# Binder swaps against an Arc-like DNA binding domain-containing protein

The target is an Arc-like DNA binding domain-containing protein from Pseudomonadota.

Target sequence: MNPIKRRKPEEERREPFKIRLPKRLCEEIRKKAQAANNMKQSHYVEYVLTNAAHPDPSRMLAIDALKKINHDQARLGNLLNSAMTDPDIKSRLNDLEQLFGEIRDTQQTLKAKVLAL

Starting minibinder: GRGGRDDEEEDAAILYAPPAEARRRLLRRIERDMLRQWKVIGPLFKKLIKELRKLIKSADDATARRARRLIRQMHELRHGHDELIDEIRRLLAQ

Co-folded model of the target and the binder:
């Protein structure tokens, strides 16, 4: 009777996973795996991921809110500078009202993300 | 400077750092960016409020009401900024 070949549990099976990385990181992975007694690159990446801190989605949302408010405030600065060279401030009221509302909404979102930290 | 590449490196430092380090870096970045922006915005707000007050004096009632509402919104935005900075400084002091 031929013995049945054992297989690893499903969650321990290795699956192909293809990603694109900057050349700098590809070279770093190659060098460090080689320095670790010629470890396979896939095992090196697994070791690093298993032992690394992982990104927190709340951090990304806070960064995105910060970028949005920075962008909105830059738009405000540009609008105000343009208005200072054009004396017709009355024609700008709709744009100002809309932009201030957007900045308020983004400011409230950013404050909520800061309080959740 | 190192413009867009510096931003990408800062983002990565926050996203991938240990929790306590990431929190401090994010709070300091928010404070720095907000203070920098309001150095530009603050004087412009002051000028805009002056122009809106002129409009209130010279315009019809509907336009004057809009200008008054805008001035209130500008004060609320400044207050929200100041509160955020104060909260960040409290959190960083912990």
């Amino acid at each position: 009777m031929n013995p049945i070949k054992r297989r690893k549990p499903e969650e321990e099976r290795r699956e192909p996973f293809k990603i694109r990385l900057p050349k700098r990181l590809c070279e770093e992975i190659r060098k460090k795996a080689q320095a670790a007694n010629n470890m396979k690159q896939s095992h090196y990446v697994e070791y690093v991921l298993t032992n690394a801190a992982h990104p927190d989605p709340s951090r990304m949302l806070a960064i995105d809110a910060l970028k949005k408010i920075n962008h909105d405030q830059a738009r405000l600065g540009n609008l105000l500078n343009s208005a200072m060279t054009d004396p017709d401030i009355k024609s700008r009221l709709n744009d100002l009202e809309q932009l201030f509302g957007e900045i308020r909404d983004t400011q409230q979102t950013l404050k909520a993300k800061v309080l959740a930290l | 400077g190192r413009g867009g590449r510096d931003d990408e490196e800062e983002d990565a430092a926050i996203l991938y750092a240990p929790p306590a380090e990431a929190r401090r870096r994010l709070l300091r970045r928010i404070e720095r960016d907000m203070l920098r922006q309001w150095k530009v915005i603050g004087p412009l707000f002051k000028k805009l409020i002056k122009e809106l007050r002129k409009l209130i004096k010279s315009a019809d009632d509907a336009t004057a009401r809009r200008a008054r509402r805008l001035i209130r919104q500008m004060h609320e935005l400044r207050h929200g900024h100041d509160e955020l900075i104060d909260e960040i400084r409290r959190l960083l002091a912990q």

All structures and binding outcomes here are computed predictions, not measurements.

## Around target Q73 and E97

The first design, Q37→W, is predicted to be neutral. Binder Q37, in helix 2, rests against target Q73. Tryptophan keeps that contact, hydrogen bonds to the same residue's backbone and reaches target I103. The added contacts bring no clear benefit, so the starting design remains the running best.

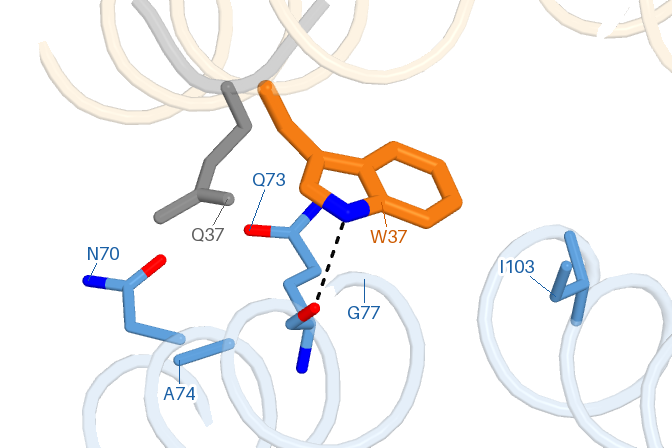
Q37→W near target N70, Q73 and I103, with the old side chain in gray, the new one in orange and target residues in blue. Dashes in these pictures mark polar contacts in a single prediction; a bond that most other predictions lack is treated as absent in the text.

With R66→Q, predicted binding is improved, and this design becomes the running best. In helix 3, the arginine lies against target L93, hydrogen bonds to N94 and forms a salt bridge with E97. Glutamine keeps the first two interactions and hydrogen bonds to E97 instead. Binder D33, M34 and W38 also gain contacts around target N70 and Q73, so the shorter, neutral side chain may let the helices seat better.

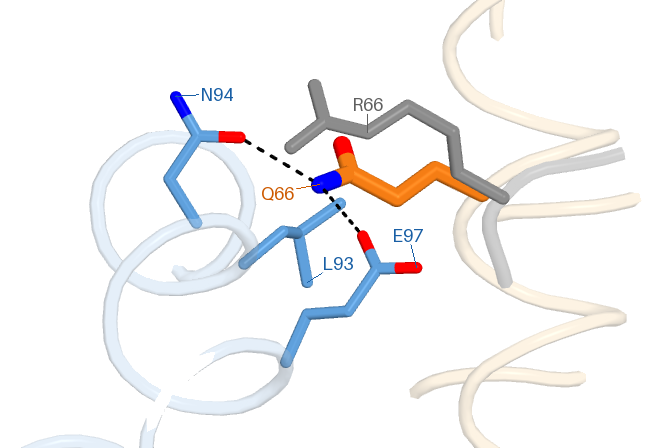
R66→Q beside target L93, N94 and E97.

## The hydrophobic face and its borders

L27→A/F45→I/L48→I/E87→K is predicted to be deleterious. A27 only grazes target L117, which the leucine covered. I45 keeps target F100 but gives up L76 and L80, while I48 trades target M84 and I89 for F100. K87 adds contact with target V114. Thinner hydrophobic packing is a plausible cause, though no single swap can be blamed.

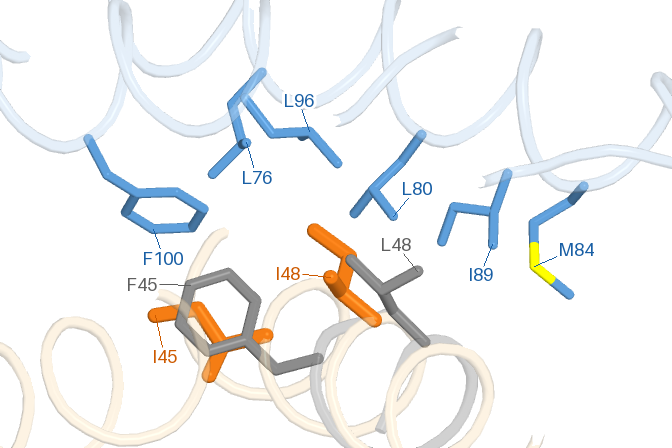
L48→I and F45→I among target L76, L80, M84, I89, L96 and F100.

For L77→V, the predicted effect is negative. Valine keeps the leucine's partners, target F100, I103 and R104, along with the backbone hydrogen bond to Q107. Over on helix 2, however, binder D33 and M34 lose packing against target I69, N70 and Q73. Perhaps the shorter side chain shifts how the binder sits.

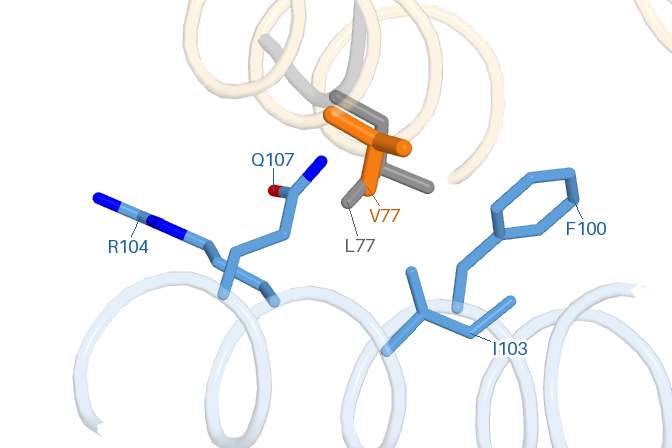
L77→V next to target F100, I103, R104 and Q107.

H81→V leaves predicted binding unchanged. This helix 3 histidine only brushes target Q107, and valine makes similarly faint contact with target Q73 and Q107. Binder Q37 and W38 gain some contacts nearby, but position 81 itself seems peripheral, and the swap is not kept.

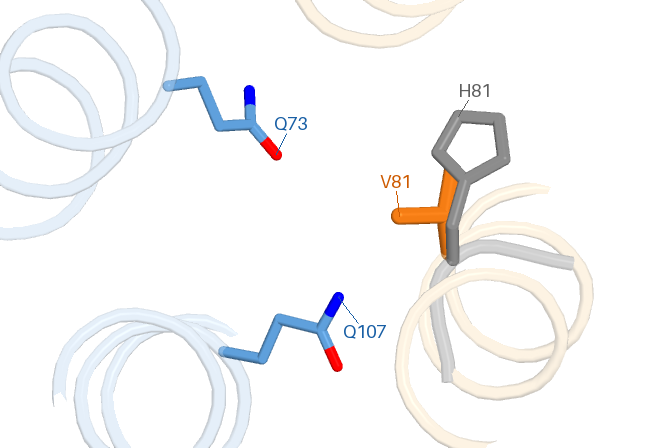
H81→V near target Q73 and Q107.

Q37→Y reduces predicted binding. Like tryptophan earlier, tyrosine lies against target Q73 and hydrogen bonds to its backbone, but it does not reach I103. Binder W38 and I41 also lose their contacts with target Q73. Since tryptophan was neutral on the starting design, size alone is an unlikely explanation, and the disturbed neighbors may matter more.

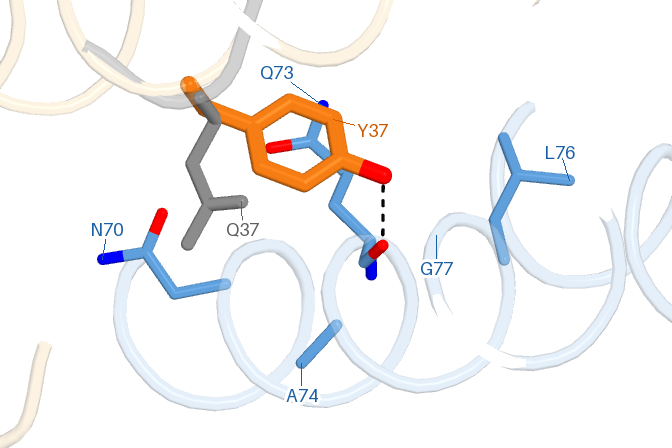
Q37→Y with target N70, Q73, A74, L76 and G77.

The predicted effect of L55→G is negative. The helix 2 leucine sits against target K90 and L93, whereas glycine has no side chain to reach them. Binder D33 also loses its hydrogen bond to target N70. Removing nonpolar surface probably costs packing, and glycine tends to loosen a helix as well.

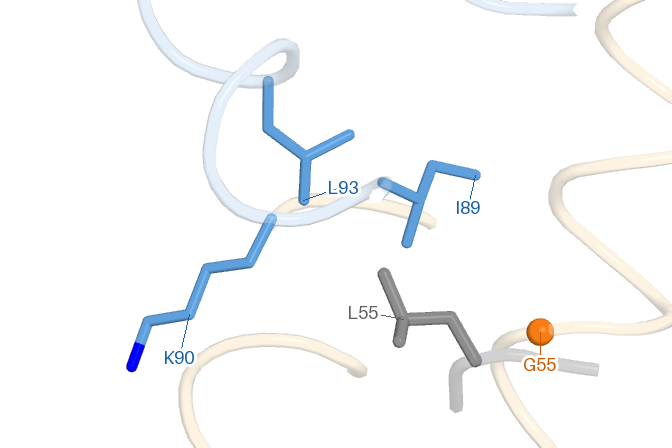
L55→G opposite target I89, K90 and L93.

Next, W38→F/F45→W/M74→I/L84→F is predicted to be deleterious. F38 lacks the indole NH and loses the hydrogen bond to target Q73. W45 no longer meets target L80, F84 loses target V114, and I74 stays against target F100. All four side chains remain hydrophobic, which suggests that shape and specific bonds matter too, but their effects cannot be separated.

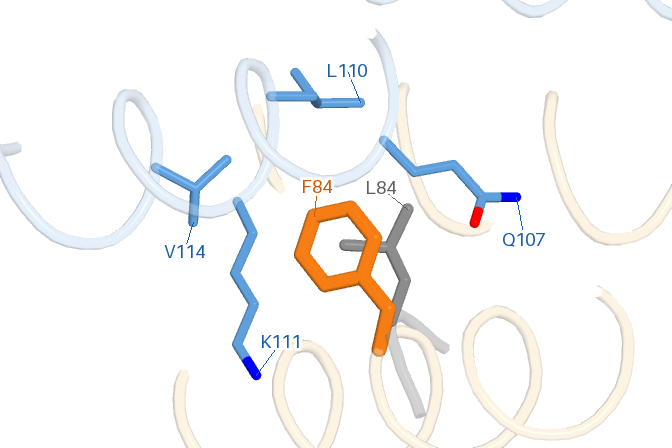
L84→F among target Q107, L110, K111 and V114.

With L77→S, predicted binding is reduced. Serine retains target F100 and the backbone hydrogen bond to Q107 but loses I103 and R104. Binder D33 and M34 lose the same contacts they did with valine. Both replacements are shorter than leucine, so its reach may be what holds this region in place.

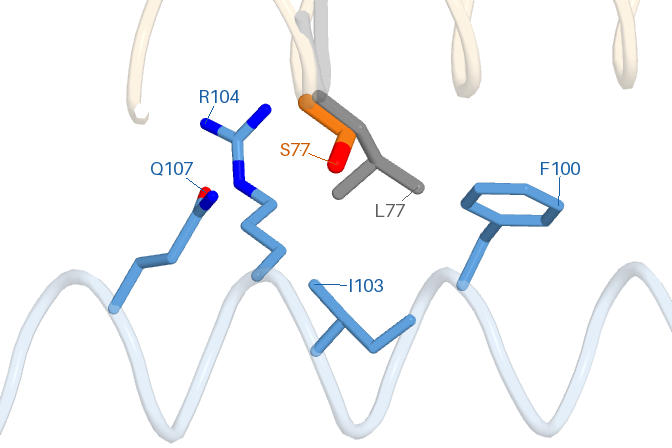
L77→S facing target F100, I103, R104 and Q107.

## The edges near target R59 and L115

A17→F is predicted to be neutral. Binder A17, in the loop after helix 1, hydrogen bonds to target R59 through its backbone. Phenylalanine loses that bond and only skims the arginine, while binder L26 moves from target A62 toward R59 and I63. These changes may offset each other.

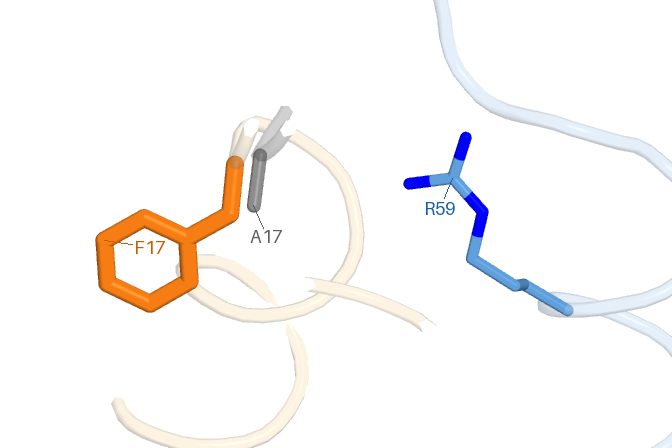
A17→F beside target R59.

A17→S leaves predicted binding unchanged. Serine preserves the backbone hydrogen bond to target R59, and its hydroxyl adds no contact. With both small and large replacements tolerated, the side chain here seems to matter little. Neither is carried forward.

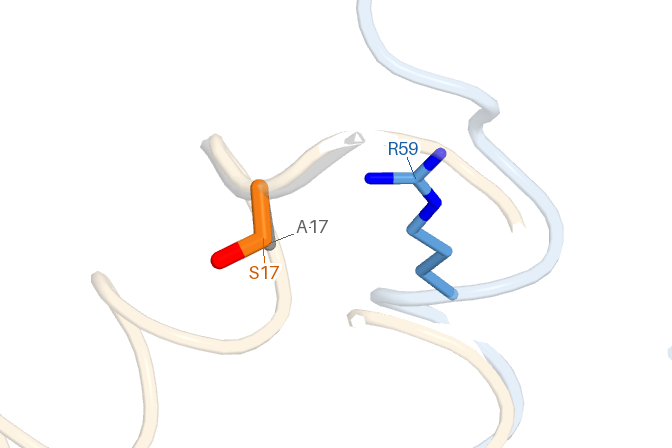
A17→S beside target R59.

The predicted effect of E87→L is neutral. The helix 3 glutamate lies against target L115, and leucine extends this to V114. Meanwhile binder L84 loses target V114, and binder D11 and R23 lose contacts elsewhere. The hydrophobic swap appears to redistribute packing without a net gain, and E87 stays.

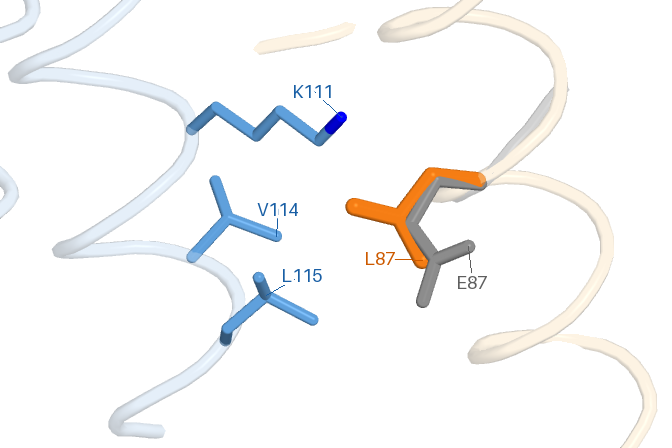
E87→L near target K111, V114 and L115.

## Along binder helices 2 and 3

R29→L/I30→M/K47→I/L70→F has a strongly negative predicted effect. L29 stays on target L66, M30 adds target V114, and I47 makes firmer contact with target M84. On the other hand, F70 loses target L93, and binder D33 and M34 again lose packing around target I69, N70 and Q73. A bulky ring at 70 might disturb the fit, but this design cannot isolate that, and the local contacts do not explain so large a drop.

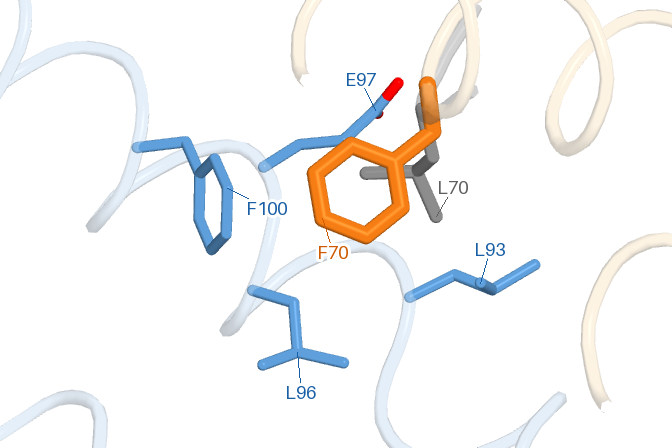
L70→F among target L93, L96, E97 and F100.

Predicted binding is sharply reduced by Y16→L/I30→E/L84→P/L91→Q. L16 loses the tyrosine's contact with target P55, and E30 places a charge against the nonpolar target L66 and L110. P84 gives up target L110, K111 and V114, while Q91 loses a faint contact with V114. Burying a carboxylate and putting proline in a helix are both usually costly, so either or both could be responsible.

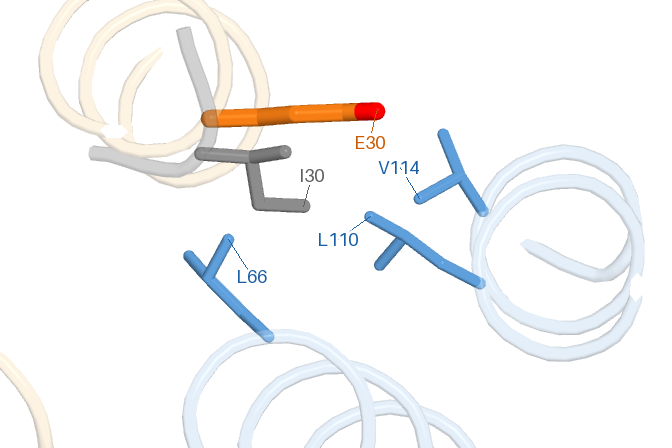
I30→E against target L66, L110 and V114.

E10→D/Y16→F/Q66→R/G80→A is predicted to be deleterious. Position 10 stays clear of the target, F16 still meets target P55, and position 80 still just brushes target Q107. R66 restores the salt bridge with target E97, while binder D33 loses its hold on target N70. The result agrees with the earlier single swap favoring glutamine at 66, although the other swaps may contribute.

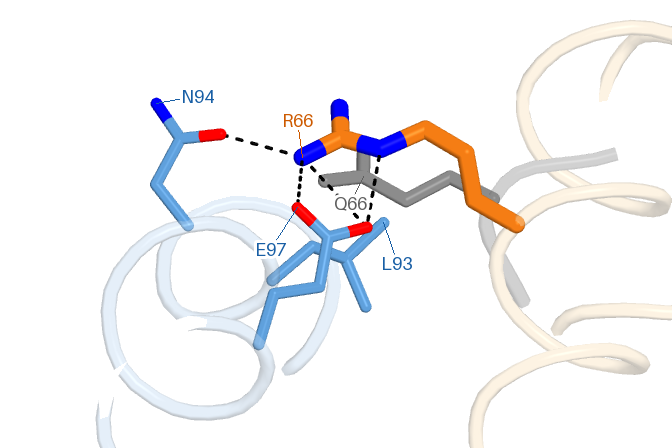
Q66→R beside target L93, N94 and E97.

For L44→F, the predicted effect is negative. Both side chains contact target L80 from helix 2, and nothing changes elsewhere, so the contacts do not explain the result. The rigid ring may simply fit this helix-to-helix contact less well than leucine.

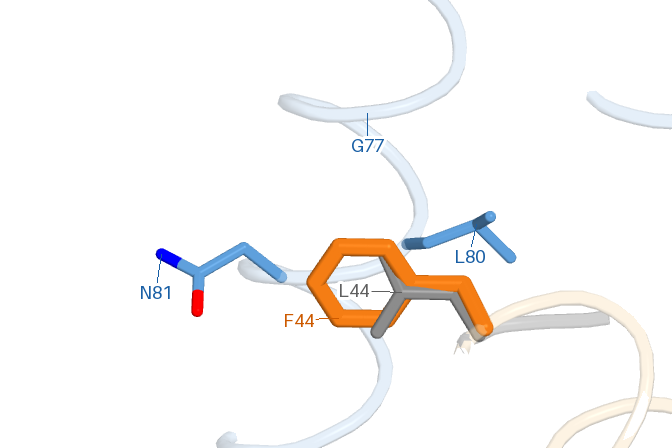
L44→F near target G77, L80 and N81.

## The flanks of the binding surface

L26→I/L55→M/L84→F/E87→Y leaves predicted binding unchanged. I26 trades target A62 for R59, and M55 keeps target K90 and L93 while adding I89. F84 and Y87 retain their predecessors' partners, and binder Y16 loses target P55. In this combination, at least, other sizable hydrophobic residues are tolerated at 55 and 84. The running best still carries only R66→Q.

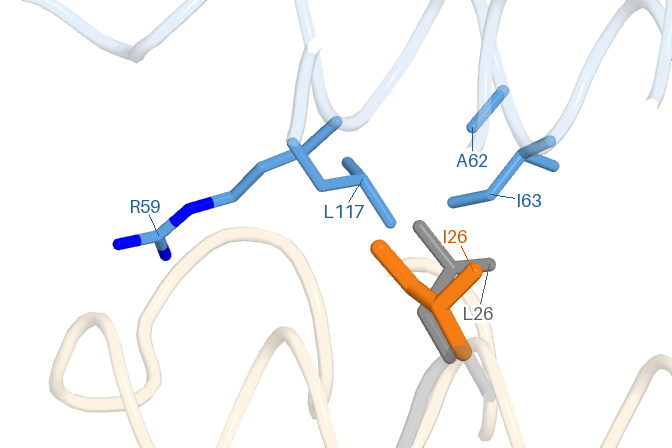
L26→I among target R59, A62, I63 and L117.

D11→M/Q37→A/L84→I/L91→R is predicted to be beneficial, and all four swaps enter the running best. M11 keeps target I63 but gives up the aspartate's salt bridge with K67. A37 still meets target Q73, I84 trades target V114 for Q107, and R91 reaches target L115. Binder M34 and I88 also gain packing against target L110 and V114, respectively. Better seating along this target helix could explain the gain, but no swap can be credited individually.

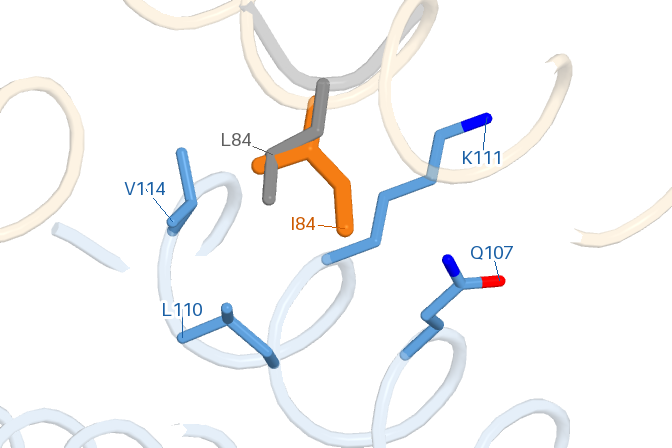
L84→I among target Q107, L110, K111 and V114.

A22→G is predicted to be neutral. The helix 2 alanine rests against target R59, which glycine hardly reaches, and binder E51 gains a contact with target I89. The methyl group seems to contribute little, and the swap is not kept.

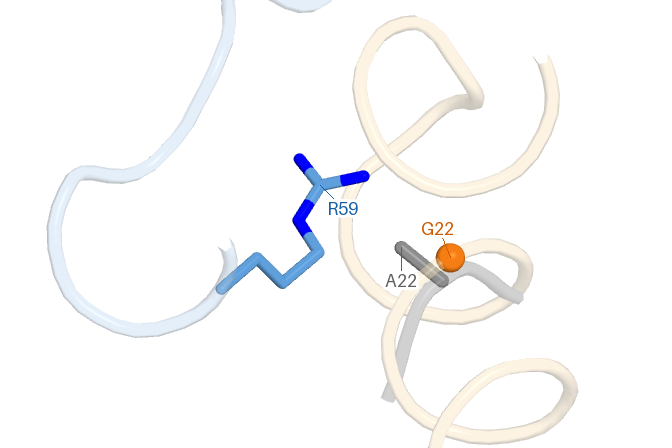
A22→G beside target R59.

## The resulting interface

The best design overall carries D11→M/Q37→A/R66→Q/L84→I/L91→R. Its predicted binding is greatly improved over the start, and its interface is modelled with confidence.

Final sequence: GRGGRDDEEEMAAILYAPPAEARRRLLRRIERDMLRAWKVIGPLFKKLIKELRKLIKSADDATARQARRLIRQMHELRHGHDEIIDEIRRRLAQ

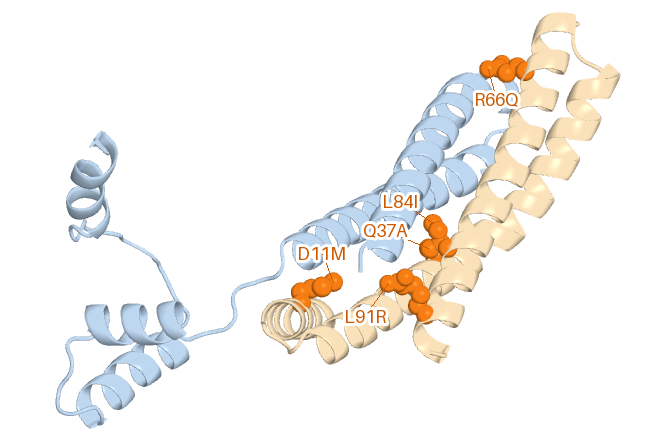
The final complex, with the target in pale blue, the binder in pale orange and side chains that differ from the start as orange spheres.

The predictions favor a long, closely fitted hydrophobic surface on binder helices 2 and 3. Binder L44, F45, L48, L55, L70 and L77 cover the target from L76 to R104. Single swaps give the clearest evidence: leucine is preferred to phenylalanine at 44, to glycine at 55, and to valine or serine at 77. Binder I30, M34 and I84 add nonpolar packing around target L66, I69 and L110, with weaker evidence from combined swaps.

Among polar positions, the predictions favor glutamine over arginine at binder 66, facing target N94 and E97. The best design also keeps hydrogen bonds from binder D33 to target N70 and from binder W38 to target Q73. Binder positions 17, 22, 81 and 87 tolerate the single swaps tried, and aromatic residues at 37 offer no predicted gain.

The models argue against shortening the leucines at 55 and 77, placing tyrosine at 37, and probably putting a charge at 30 or proline at 84. For this target, they favor side chains that fit without displacing their neighbors over those that merely add bulk or a salt bridge.